# Design review: a nanobody against a DUF5666 domain-containing protein

The target is a DUF5666 domain-containing protein from Flavobacteriaceae.

Target sequence, possibly a single domain: MKLLATISSFIFLFANTCNSPEGQSNQLQLTGTLEATGITSYQYGSHTLTTEDTFYALRSEKIDLSKFEGKTVSVEGEKVEGYPVDGGPDYIEVNNIKEKE

Starting nanobody, numbered sequentially rather than by an antibody scheme: QVQLVESGGGVVQAGGSLRLSCAASGSGFRILQWAWYRQAPGNVRRLVAAINVGNSRTNYEDSVRGRFTISRDNAENTVSLQMNSLKPEDTAIYYCNVRAVGDLAIRLVVSWGQGTQVTVSS

Predicted structure:
């Protein structure tokens, strides 16, 4: 059961065309398991979000992500420009978060 | 429950080559990323190379780009690091690392090997 075909259905119709028709490529909705960042070579993000296929680095200026550690969450946010660096993941500024279970 | 065993380290003259291998064993997980890190005496452990399983994207520390090649073998559940044109500065303990997700619960599993010494003599 998943919430996930998640990345915004309305824009889906435009993605069929080509390279970057969405114009808002930084806005994301993601679902996964949130955990505090462990030892890594990349030095960014307070937390990680692990999905079935990949993982992301997270931060939030507004939301205390530590309250969601260990939980499956749905996050909304934007890519932080200038990342990834040093072999790290995409970096997401989290604007909204909901616990899924 | 992900166990990693590295091999292939040793002593080599500057300009030489080594190939490191790492095998993952265990069940109940899917690997998302393989990586090699290294740690020289007195320094922090640093990324050398990584390969993402889903899209095979690679990334390299600048000092090894063009000299080292990371690759994986799906059939044998292994990752390798081909190290060419070795320099004394490459001397370090090299660690295999995986980031994986569990099959039953989507939960990050991060595992490290025990490390294998690479020594490059001048």
């Amino acid at each position: 059961m998943k919430l996930l075909a998640t990345i915004s259905s309305f824009i889906f119709l435009f993605a069929n065309t080509c390279n970057s028709p969405e114009g808002q490529s930084n806005q994301l909705q993601l679902t996964g398991t949130l955990e505090a960042t462990g030892i890594t070579s990349y030095q960014y993000g307070s937390h990680t979000l692990t999905t079935e296929d990949t993982f992301y680095a997270l931060r939030s200026e507004k939301i205390d992500l530590s309250k969601f550690e260990g939980k499956t969450v749905s996050v909304e946010g934007e890519k932080v420009e200038g990342y990834p660096v040093d072999g790290g993941p995409d970096y997401i500024e989290v604007n909204n978060i909901k616990e899924k279970e | 429950q992900v166990q990693l065993v590295e091999s292939g380290g040793g002593v080599v003259q500057a300009g030489g080559s080594l190939r490191l291998s790492c095998a993952a064993s265990g069940s109940g997980f899917r690997i998302l990323q393989w990586a090699w890190y290294r740690q020289a005496p007195g320094n922090v452990r640093r990324l050398v190379a990584a390969i993402n399983v889903g899209n095979s994207r690679t990334n390299y520390e600048d000092s090894v780009r063009g000299r080292f090649t990371i690759s994986r073998d799906n059939a044998e559940n292994t990752v390798s690091l081909q190290m060419n044109s070795l320099k004394p500065e490459d001397t370090a303990i090299y660690y295999c690392n995986v980031r994986a997700v569990g099959d039953l619960a989507i939960r990050l599993v991060v595992s490290w090997g025990q490390g294998t010494q690479v020594t490059v003599s001048s």

Every structure and binding outcome here is a computed prediction, not a measurement.

1. With p.Gln33Arg in the binder's CDR1, the design underperforms the start in silico. The model cannot place either nanobody reliably on the target, so no contacts explain the drop. The start remains the best design so far.

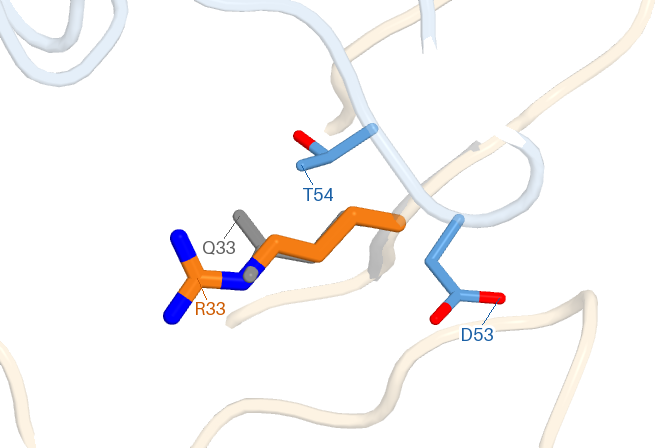
The p.Gln33Arg edit near target Asp53 and Thr54, with the old binder overlaid on the new pose, the old side chain gray, the new one orange and target residues blue. Dashes in these pictures mark polar contacts in a single prediction; a bond that most other predictions lack is treated as absent in the text.

2. The CDR1 edit p.Arg30Lys is predicted to strengthen binding. Where the start has no settled placement, this design docks with binder Lys30 in a salt bridge to target loop residue Asp53. Arginine is also positive, so charge alone cannot explain the gain; lysine's slimmer tip may fit more easily. The edit is kept.

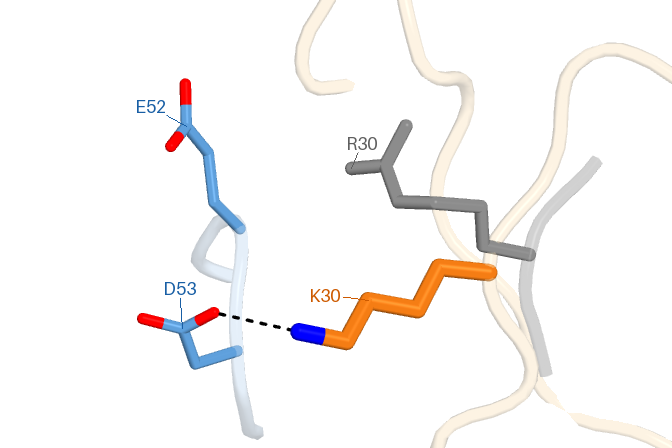
Binder p.Arg30Lys beside target Glu52 and Asp53.

3. When p.Gln33Arg is added to the Lys30 design, computed binding goes down sharply. Binder Gln33 hydrogen-bonds to target Ser41 and rests against Phe55, a strand residue, whereas the arginine variant has no dependable pose. A longer, charged side chain may be hard to accommodate there. Gln33 stays.

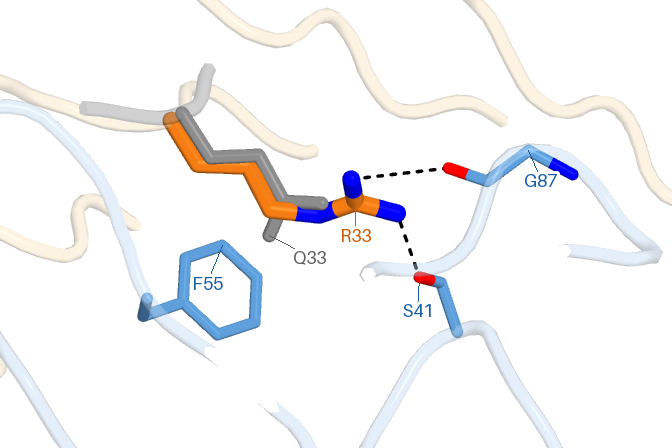
Binder p.Gln33Arg with target Ser41, Phe55 and Gly87.

4. The design with p.Arg99Pro in CDR3 ranks lower. Binder Arg99 only grazes target Ile39, Thr40, Tyr42, Thr48 and Phe55, yet with proline the docking becomes uncertain. Proline restricts the backbone and lacks an amide hydrogen, which may distort the base of CDR3. The edit is dropped.

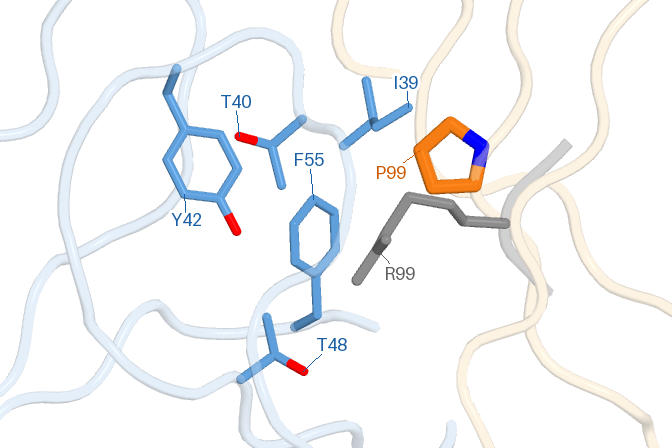
Binder p.Arg99Pro with target Ile39, Thr40, Tyr42, Thr48 and Phe55.

5. Together, p.Asn52Met in CDR2 and p.Arg99Lys in CDR3 make the nanobody more likely to bind, by the model. Binder position 52 trades a hydrogen bond to the target's Gly87 backbone for packing against Phe55, and Lys99 leans on the same residue in place of arginine's glancing contacts. Elsewhere, binder Arg107 gains a salt bridge with target Glu35, while binder Gln33 loses its hydrogen bond to Ser41, and binder Leu108 and Trp112 leave target Glu35 and Ile39, respectively. Covering an aromatic ring with flexible, greasy segments plausibly helps, though neither edit is isolated. Both carry forward.

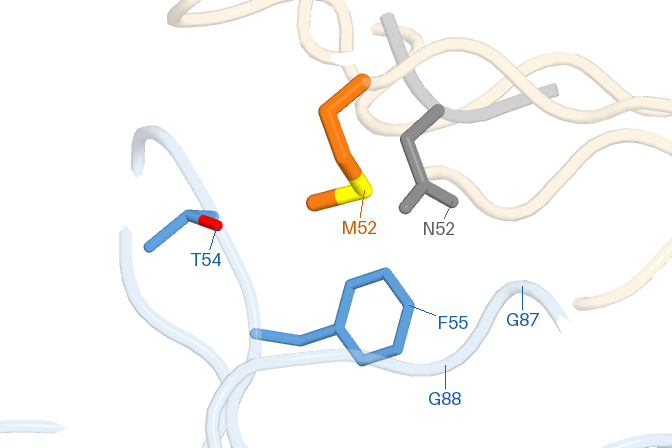
Binder p.Asn52Met among target Thr54, Phe55, Gly87 and Gly88.

6. With p.Leu104Ile and p.Ala105Asp in CDR3, computed binding goes up. Neither position holds a lasting contact with the target before or after, so the contacts leave the gain unexplained. Both edits are retained.

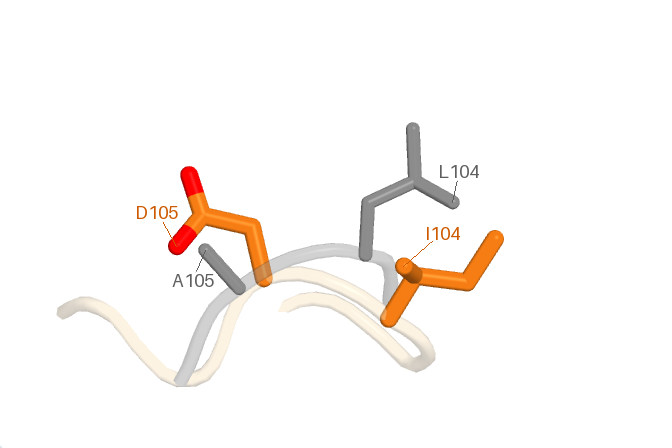
Binder p.Leu104Ile and p.Ala105Asp, with no target residue near enough to draw.

7. On this background, p.Gln33Arg is predicted to weaken binding. Arginine preserves glutamine's contacts with target Phe55 and the Gly87 backbone and adds a hydrogen bond to Ser41. Binder Leu47 moves from target Asp86 to Ser41, binder Arg57 gains a hydrogen bond to the target's Gly88 backbone, and binder Asn59 settles against Asp86. These added contacts do not explain a loss; the cost of partly burying a charge might. Glutamine remains.

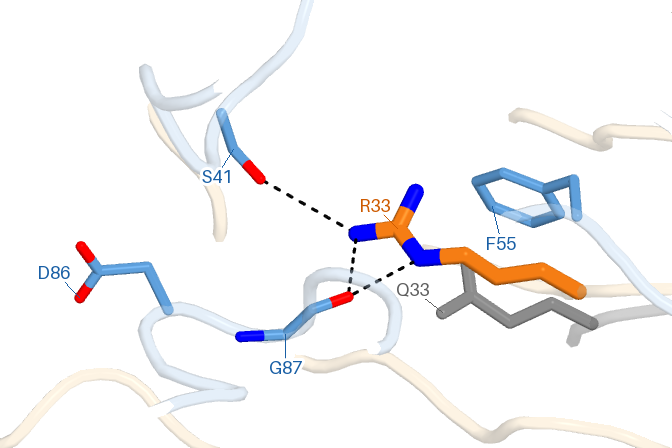
Binder p.Gln33Arg with target Ser41, Phe55, Asp86 and Gly87.

8. Combining p.Leu32Arg in CDR1 with p.Val101Pro in CDR3 gives a design that ranks far lower. Beforehand, binder Leu32 lies against target Asp53, Thr54 and Phe55, and binder Val101 against Thr50 and Glu52; afterward, no reliable complex emerges. Charge in place of hydrophobic packing, a constrained CDR3 backbone, or both could be responsible. Neither edit is kept.

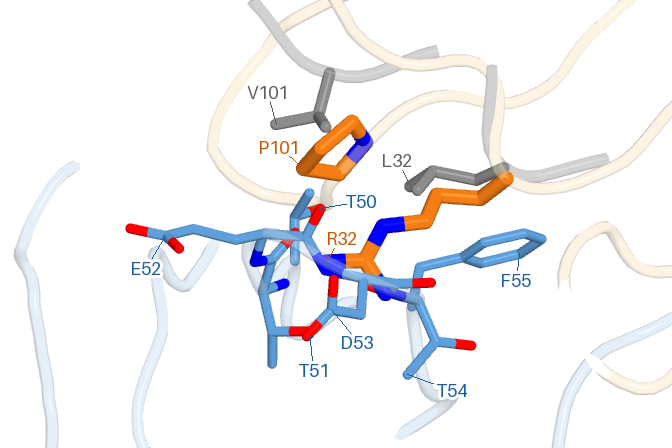
Binder p.Leu32Arg and p.Val101Pro, overlaid on the earlier pose, with target Thr50 through Phe55.

9. The single edit p.Val101Tyr leaves the nanobody much less likely to bind, by the model. Valine's packing against target Thr50 and Glu52 gives way to an uncertain placement of the whole binder. The spot probably suits a compact side chain better than a large ring. Val101 stays.

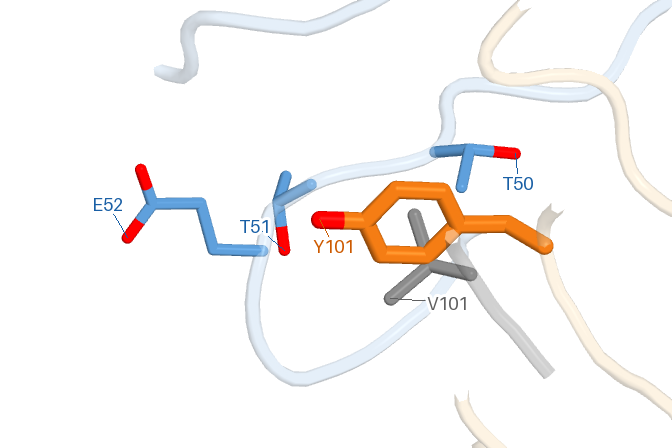
Binder p.Val101Tyr beside target Thr50, Thr51 and Glu52.

10. After p.Ile104Val in CDR3, computed binding is essentially unchanged. Neither side chain engages the target consistently, which fits the indifference to one less carbon. The best design so far keeps Ile104.

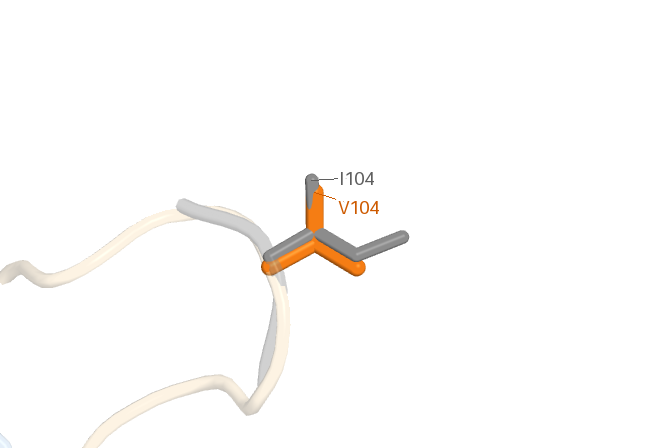
Binder p.Ile104Val, with no target residue within drawing range.

11. Carrying p.Gly54Lys in CDR2, the design outperforms the best design so far in silico. Glycine makes no stable contact, whereas binder Lys54 packs against target Asp53 and Thr54 and forms a salt bridge with Asp53. Binder Lys30 gives up its own bridge and simply rests against that aspartate. Position 54 may be the better place from which to offer this acidic loop a positive charge. Lys54 is adopted.

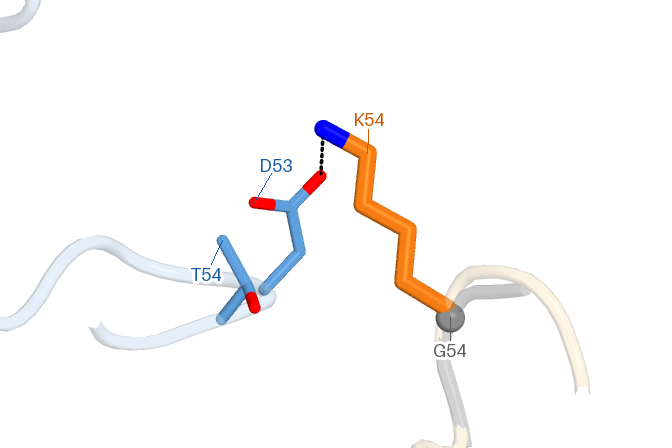
Binder p.Gly54Lys beside target Asp53 and Thr54.

12. The CDR3 pair p.Lys99Gln and p.Val110Glu is predicted to strengthen binding. Binder position 99 shifts its packing from target Phe55 to Ile39, while position 110 has no persistent contact in either form. Binder Gln33 switches its hydrogen bond from the target's Gly87 backbone to Ser41, and framework Tyr37 switches from target Ser41 to Thr40. Binder Met52 picks up target Gly88, and binder Lys30 leaves Asp53. A neutral residue at 99 may let this polar network settle, but the two edits cannot be separated. Both go forward.

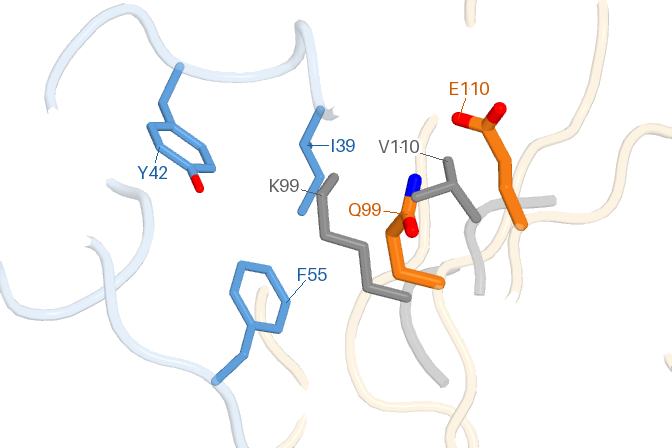
Binder p.Lys99Gln and p.Val110Glu with target Ile39, Tyr42 and Phe55.

13. With p.Gln33Arg on the updated design, computed binding falls steeply. Arginine holds glutamine's contacts with target Ser41 and Phe55 and adds hydrogen bonds to the Asp86 and Gly87 backbone. Around it, binder Tyr37 moves from target Thr40 to Ser41, binder Leu47 moves from Ser41 to Asp86, and binder Met52 loses Gly88. The larger residue seems to gain its bonds at its neighbors' expense. It is not kept.

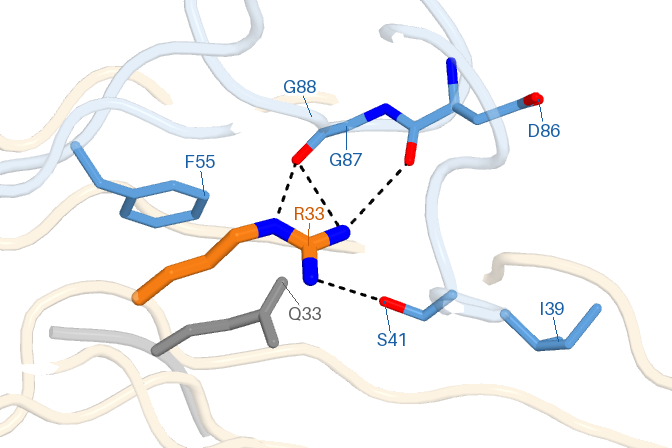
Binder p.Gln33Arg with target Ile39, Ser41, Phe55, Asp86, Gly87 and Gly88.

14. A design pairing p.Gln33Arg with p.Ser56Asp in CDR2 ranks lower than the best design so far. Arg33 makes the same contacts as in design 13, and neither residue at binder position 56 steadily meets the target. Binder Tyr37 again shifts to target Ser41, and binder Leu47 and Met52 lose Ser41 and Gly88, respectively. Binder Lys30 regains packing against target Asp53, apparently too little to compensate. Both edits are discarded.

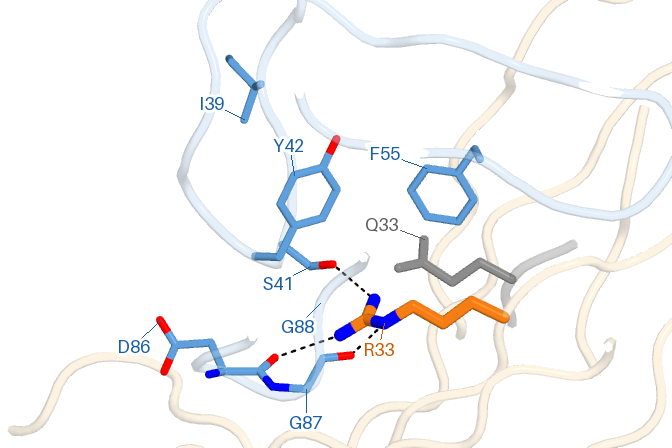
Binder p.Gln33Arg with target Ile39, Ser41, Tyr42, Phe55, Asp86, Gly87 and Gly88.

15. With p.Gln33Arg and the CDR3 edit p.Asp103Leu, the nanobody underperforms in silico. Arg33 retains target Ser41 and Phe55 and adds a hydrogen bond to the Gly87 backbone, while binder position 103 has no regular partner on the target either way. Binder Tyr37, Leu47 and Met52 rearrange as in design 13, suggesting the same strain, although leucine's own effect is unknown. Neither edit is adopted.

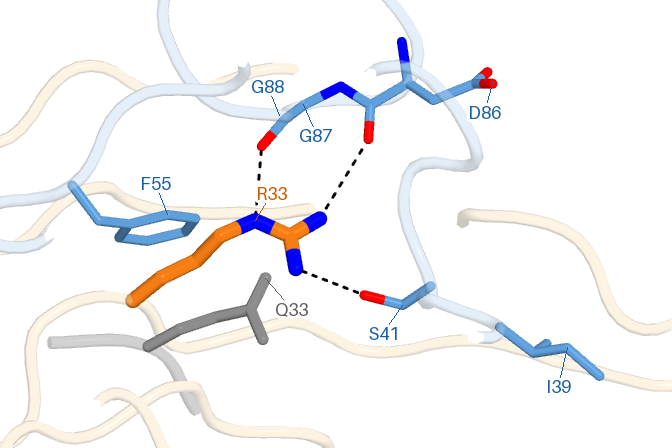
The binder's p.Gln33Arg site among target Ile39, Ser41, Phe55, Asp86, Gly87 and Gly88.

16. When p.Gln33Arg comes with p.Val53Ala in CDR2, computed binding goes down. Binder position 53 makes no sustained target contact as valine or alanine. Arg33 adds hydrogen bonds to the target's Asp86 and Gly87 backbone, and the neighboring shifts of design 13 recur, again consistent with crowding. Both edits are dropped.

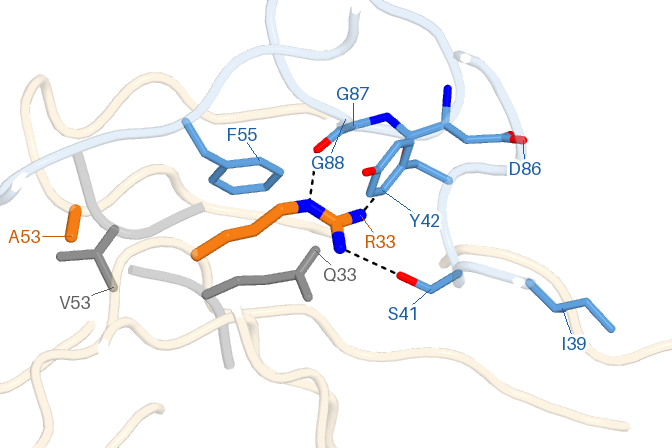
Binder p.Gln33Arg and p.Val53Ala with target Ile39, Ser41, Tyr42, Phe55, Asp86, Gly87 and Gly88.

Design 12 is the best overall, ranking far above the start with a confidently modeled interface. Relative to the start, it carries p.Arg30Lys, p.Asn52Met, p.Gly54Lys, p.Arg99Gln, p.Leu104Ile, p.Ala105Asp and p.Val110Glu.

Final sequence: QVQLVESGGGVVQAGGSLRLSCAASGSGFKILQWAWYRQAPGNVRRLVAAIMVKNSRTNYEDSVRGRFTISRDNAENTVSLQMNSLKPEDTAIYYCNVQAVGDIDIRLVESWGQGTQVTVSS

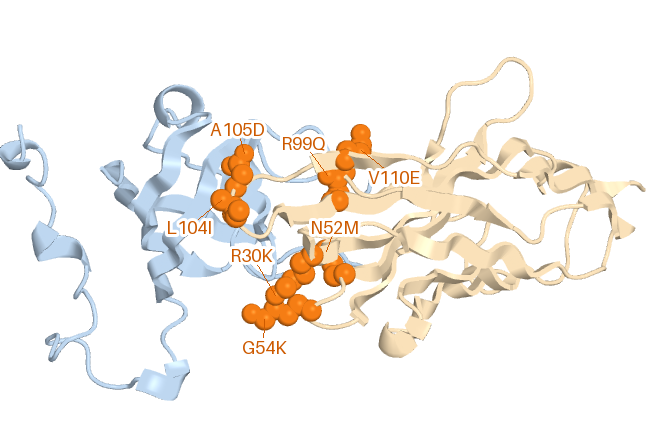
The whole final complex, with the target pale blue, the binder pale orange and side chains that differ from the start as orange spheres.

The predictions favor a binder that surrounds target Phe55 with uncharged side chains, here hydrophobic Leu32, Met52 and Leu108 and polar Gln33. Beside these, binder Val101 and Ile106 supply aliphatic packing against target Thr50. The target's Ile39 to Ser41 loop takes hydrogen bonds from binder Gln33 and Tyr37 and packing from Leu47 and Gln99.

Around that center, the favored design matches target acids with positive residues: binder Lys54 with Asp53, Arg57 with Asp90, Arg65 with Asp86, and Arg107 with Glu35. Only Lys54 among these is tested by an edit, and Arg57 also sits near the like charge of target Lys79. Binder Asn59 and the Tyr60 backbone add contacts at target Asp86.

The predictions disfavor arginine at binder position 33 in every background tried, even when it adds hydrogen bonds. They also argue against proline at 99, tyrosine at 101, and Arg32 combined with Pro101. A new contact is best judged together with what it costs the residues around it.